Scientist: The target is an archaeal winged helix-turn-helix transcription repressor HrcA DNA-binding domain-containing protein.

Target sequence: METRLKKLDEIGLETSAFKVLCLLSFNNRPLKPLEIAEWISEKPSTVRARLSELKEYDLVLSTPEGYLSRLNQYDMLMKLYRELKKELCS

Starting minibinder: QNKFDKNNQKFKKKLQKQINKLLDKFKEEFGDDAEEIQEFIEALKKYISRNKKLSPFILMLIKFLIPVLEKVLEEMKEEKKKKKKKQ

The two are predicted to dock like this:
């Protein structure tokens, strides 16, 4: 859990990796790479690369039905909170 | 043009199932710090206002988050009123 949260903090809000991770965390069902690419308007090759990276970080898991996030919605909202609070303090 | 906007109803329904869990976790994390929640809501609104080219998914996430946080803030105010009545 703590290692996953540290890896999450390395992912920028404006990146394709964060969009993929958010979509998976808030849909609460497995999604296939083509579905993900369609939902976030990215190339399937980009999505597959991001899924590979997220899987290496242990932030998603692969199943026969598609990919699932290992992070819950609270983890994603707290990431957003931490990033935006930095902007307020700067 | 945004595929996420077409699926907004599905996303909203899934988020509603999680709202109570999110509310409980937010209250646990922030305790009675209504000012912290208020600052977060204001930061989200400023972020949307300043970033006209936000990804559609991030914009939708923030637009759903703000009402949830406002509800948490409102419930914290109601709890303070109930404590006064019990005294």
């Amino acid at each position: 859990m703590e290692t996953r949260l540290k890896k999450l903090d390395e992912i920028g809000l404006e990146t394709s990796a964060f969009k993929v991770l958010c979509l998976l965390s808030f849909n609460n069902r497995p999604l296939k790479p083509l579905e993900i690419a369609e939902w976030i308007s990215e190339k399937p090759s980009t999505v597959r690369a991001r899924l590979s990276e997220l899987k290496e970080y242990d932030l998603v898991l692969s199943t026969p039905e598609g990919y699932l996030s290992r992070l819950n919605q609270y983890d994603m909202l707290m990431k957003l909170y931490r990033e935006l609070k930095k902007e307020l303090c700067s | 043009q945004n595929k996420f906007d077409k699926n907004n109803q599905k996303f909203k329904k899934k988020l509603q199932k999680q709202i109570n869990k999110l509310l409980d976790k937010f209250k646990e994390e922030f305790g009675d710090d209504a000012e912290e929640i208020q600052e977060f809501i204001e930061a989200l609104k400023k972020y949307i206002s300043r970033n006209k080219k936000l990804s559609p998914f991030i914009l939708m996430l923030i637009k759903f988050l703000i009402p949830v946080l406002e509800k948490v803030l409102e419930e914290m105010k109601e709890e303070k009123k109930k404590k006064k009545k019990k005294q």

All structures here are computed, and every outcome is inferred from them rather than measured.

What does the binder mutation I58K do?

Colleague: The mutant ranks better and becomes the parent. The starting design has no reliable placement on the target, so there are no old contacts to compare. K58, in the binder's third helix, forms a salt bridge with target E87, a charge pairing that isoleucine cannot offer and that may help settle the pose.

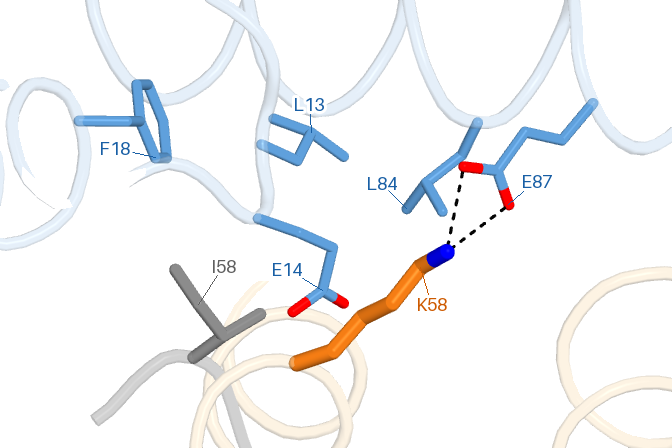
Binder mutation I58K, with the old side chain gray, the new one orange, and target L13, E14, F18, L84 and E87 blue. Each close-up shows one of several predicted models, with close polar atoms joined by dashes; the text counts only contacts that most of the models share.

Scientist: How about F11M together with L15M, in the first helix?

Colleague: Predicted affinity is higher, and both are kept. Binder position 11 trades target F26 and Q73 for L23, while position 15 moves from target L77 to F26. Binder V68 also loses target L77. Flexible methionines may fit this nonpolar patch more easily, but neither can be credited alone.

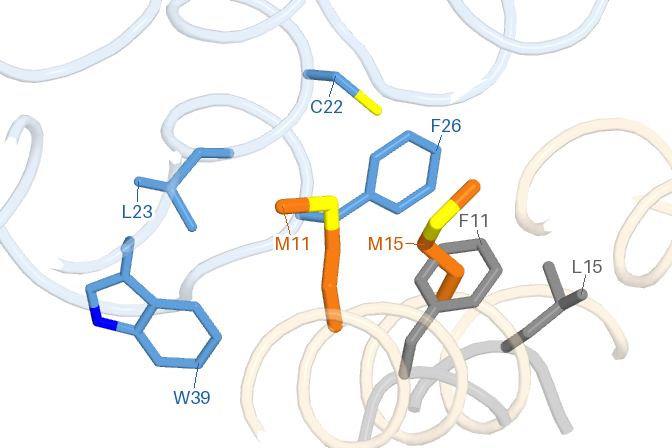
F11M and L15M near target C22, L23, F26 and W39, with the old binder superimposed on the new pose.

Scientist: And G31V, in the loop after that helix?

Colleague: It ranks about the same, so the glycine stays. Neither residue keeps a contact with the target. Elsewhere, binder E29 gains target Y74, and binder D32 bonds with target Y81 and K85, while binder E36 loses its salt bridge to K85. These shifts may offset each other.

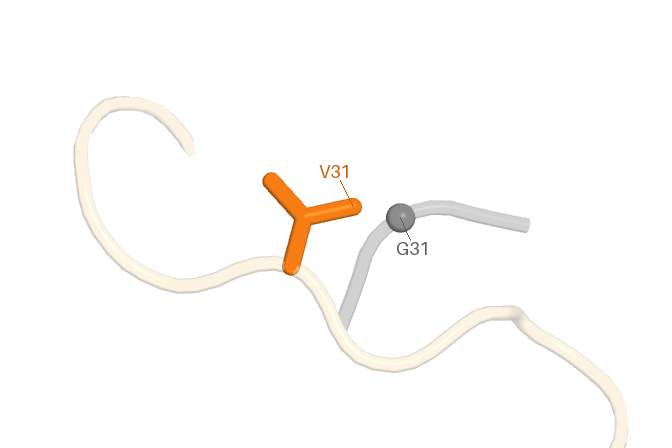
G31V, with no target residue near enough to show.

Scientist: What happens with K10R in the first helix?

Colleague: This mutant is predicted to bind more tightly and is the new parent. Both side chains lie against target W39, so the contacts alone don't explain the gain. Arginine's flat, charged end may suit the tryptophan ring better.

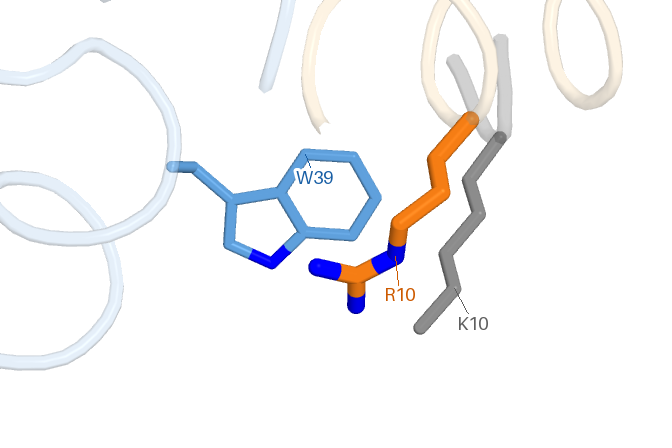
K10R beside target W39.

Scientist: What about L65V in the third helix?

Colleague: It ranks far worse, and L65 stays. The leucine rests on target L80, and the valine touches both L80 and L84, so no lost contact accounts for the drop. Valine is shorter and branches near the backbone, which could loosen the fit or make the helix less favorable.

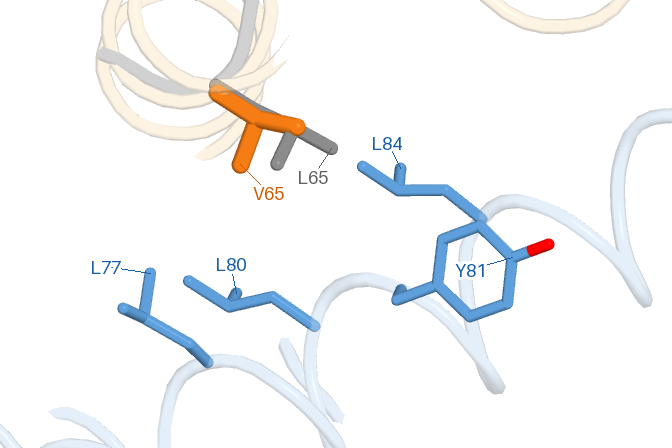
L65V among target L77, L80, Y81 and L84.

Scientist: Back in the first helix, how does K14L fare?

Colleague: It is predicted to stabilize the complex and is carried forward. Leucine keeps the lysine's contacts with target N27 and W39 and adds target F26. A nonpolar side chain probably suits these aromatic neighbors, enough to outweigh the hydrogen bond lost between binder N7 and the backbone of target W39.

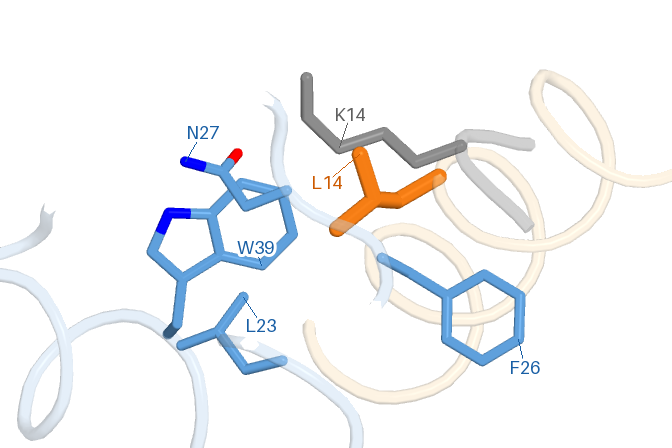
K14L with target L23, F26, N27 and W39.

Scientist: And K25R, farther along that helix?

Colleague: Predicted affinity is essentially unchanged, so the parent stands. Arginine leans on target Y74 as lysine does, and either long, positive side chain seems to serve.

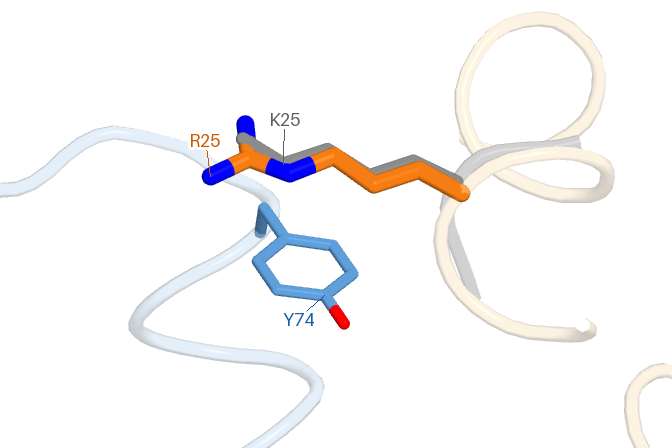
K25R next to target Y74.

Scientist: What does N7D do, near the start of the helix?

Colleague: It ranks level with the parent and isn't kept. Aspartate preserves the asparagine's hydrogen bond to target S41 but not its packing against target W39, which suggests that this packing contributes little.

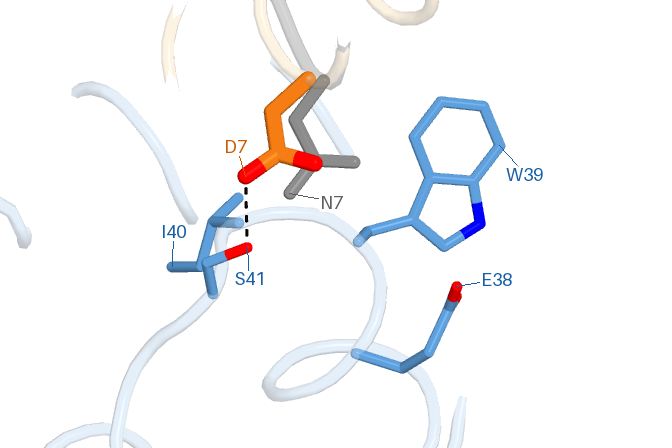
N7D near target E38, W39, I40 and S41.

Scientist: And F30Y, at the helix's other end?

Colleague: The mutant is predicted to bind more weakly, so F30 remains. Either ring meets target Y81, but with tyrosine, binder E29 comes away from target M78. The added hydroxyl gains no hydrogen bond to the target and may disturb the local fit.

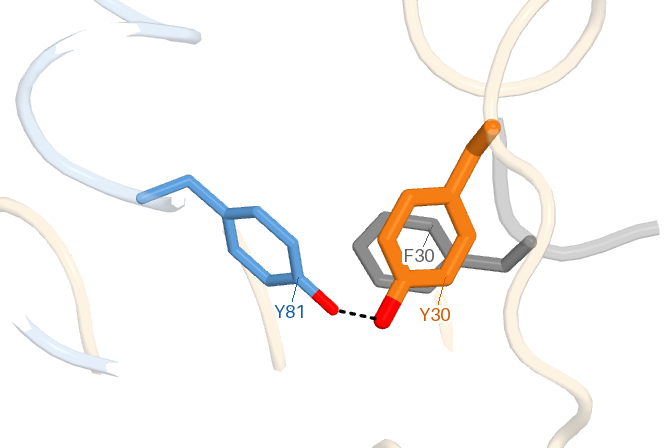
F30Y alongside target Y81.

Scientist: Suppose L14K in the first helix is combined with Y47R in the second?

Colleague: Predicted affinity is far lower, and neither is adopted. K14 hydrogen bonds to target N27 but gives up the leucine's packing with target F26 and W39. R47 still touches target L88 and replaces the tyrosine's hydrogen bond to target E87 with a salt bridge.

Binder Q18 also loses target F26, and the binder's own F26 loses target Y81. Meanwhile, binder F64 gains target L77, and binder N7 switches its hydrogen bond from target S41 to the W39 backbone. Undoing the favorable K14L probably explains some of the drop, but the share due to Y47R is unknown.

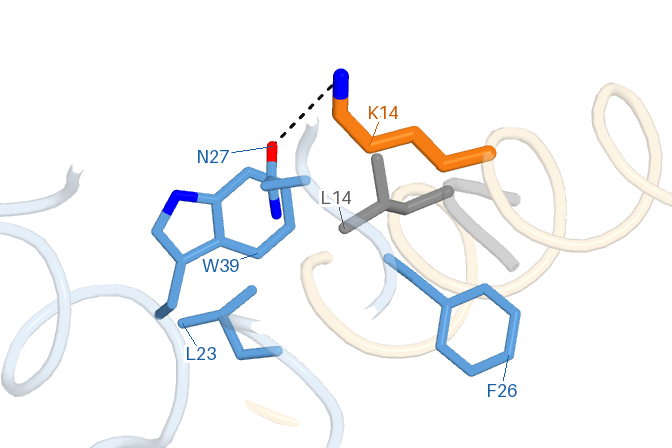
L14K with target L23, F26, N27 and W39.

Scientist: How does Q18S, in the middle of the first helix, compare?

Colleague: The ranking hardly moves, and Q18 stays. Glutamine lies against target F26 and Q73, while serine keeps the former and hydrogen bonds to the latter. Binder I19 loses target L77, perhaps cancelling any benefit.

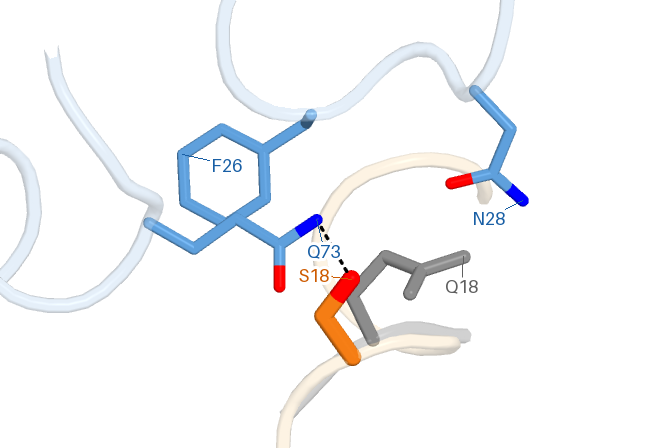
Q18S near target F26, N28 and Q73.

Scientist: What about D24E in the same helix?

Colleague: It is predicted to bind about as tightly as the parent, which is retained. Neither acidic side chain holds a contact with the target, so the extra length probably has nothing to act on.

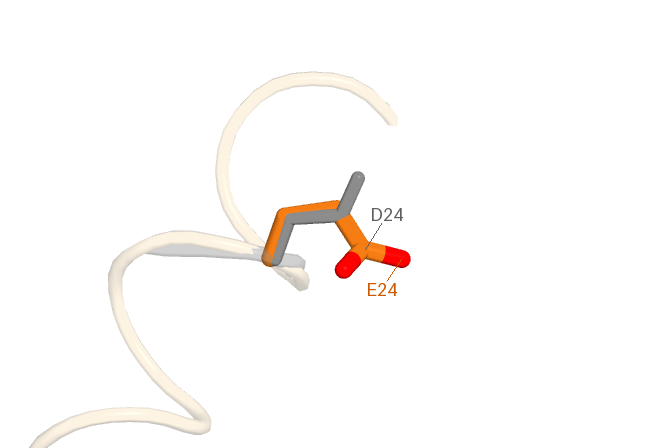
D24E, with no target residue within drawing distance.

Scientist: And K21R, a turn earlier?

Colleague: Predicted affinity stays about the same, so it isn't taken up. The lysine has no lasting target contact, and arginine only grazes target N28 and Q73, apparently too lightly to matter.

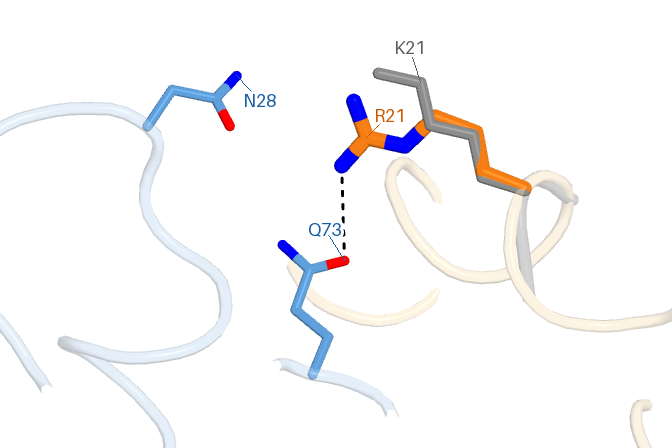
K21R with target N28 and Q73.

Scientist: Returning to binder position 25, what does K25Y do?

Colleague: It is predicted to destabilize the complex and is dropped. Tyrosine still meets target Y74, but binder L22 and F26 both lose that residue. Binder I19 also loses target L77, although binder M15 gains target C22. Since lysine and arginine are both tolerated here, the rigid ring may be crowding its neighbors off the target.

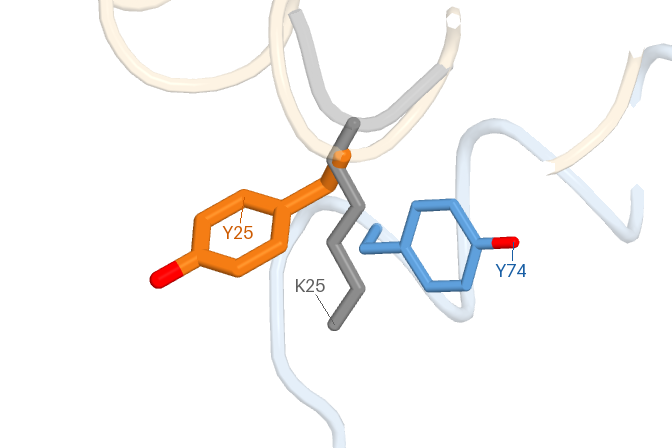
K25Y beside target Y74.

Scientist: How about K3P in the first helix with L44F in the second?

Colleague: The pair ranks worse, leaving the parent as it is. Proline loses the lysine's faint contact with target S41. F44 keeps the leucine's contacts with target L84 and L88 and adds Y81.

Elsewhere, binder M11 gains target F26 and W39, while binder L14 and Q18 lose target F26. Binder N7 exchanges target S41 for the W39 backbone. The proline or the bulkier ring could be shifting the first helix, but their effects can't be separated.

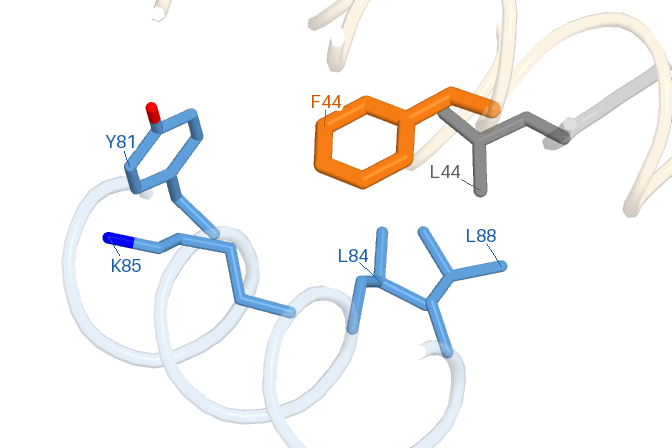
L44F among target Y81, L84, K85 and L88.

Scientist: And K21R paired with A43K in the second helix?

Colleague: They rank about even with the parent, and neither is kept. R21 hydrogen bonds to target Q73, where the lysine has no steady partner. Binder A43 only brushes target L88, whereas K43 reaches target C89, as binder F40 now does too. These contacts may be too peripheral to count for much.

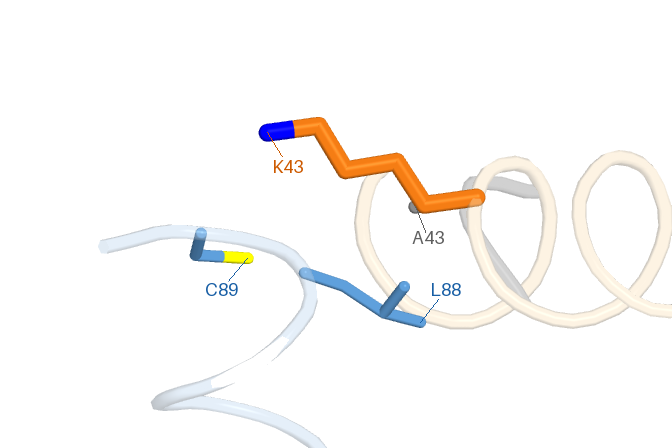
A43K near target L88 and C89.

Scientist: Which design is best overall?

Colleague: The one carrying I58K, F11M, L15M, K10R and K14L. It ranks far better than the start, and its interface is predicted with confidence.

Its sequence is: QNKFDKNNQRMKKLMQKQINKLLDKFKEEFGDDAEEIQEFIEALKKYISRNKKLSPFKLMLIKFLIPVLEKVLEEMKEEKKKKKKKQ

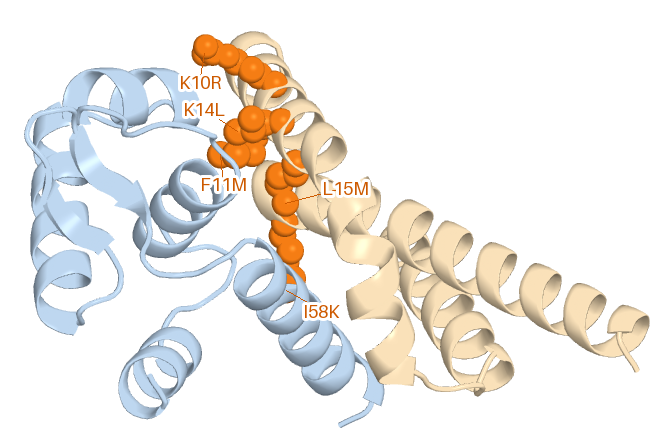
The whole final complex, with the target pale blue, the binder pale orange, and side chains that differ from the start as orange spheres.

Scientist: So what does this target want from a binder?

Colleague: The predictions favor broad nonpolar packing with matched charges around it. On the binder's first helix, that means methionines at 11 and 15, judged only as a pair, and leucine rather than lysine at 14. Together they cover target C22, L23, F26 and W39. Arginine is preferred to lysine at 10, where the final model shows it against target W39 and salt bridged to E38.

Binder I19, L22, F26, F30, F40, L44, Y47, L61, I62, F64 and L65 cover the target helix from Q73 to L88, and binder F57 meets target F18 and K19. Most of these are supported only by their modelled contacts. Lysine is favored at binder position 58, pairing with target E14 and E87, while binder E36 pairs with target K85.

The predictions argue against valine at binder position 65, tyrosine at 25 or 30, and the combinations L14K with Y47R and K3P with L44F. They favor keeping leucine at 65, phenylalanine at 30 and a long, flexible side chain at 25. The mutations tried at 7, 18, 21, 24, 31 and 43 make little difference, so an added contact alone is no promise of higher predicted affinity.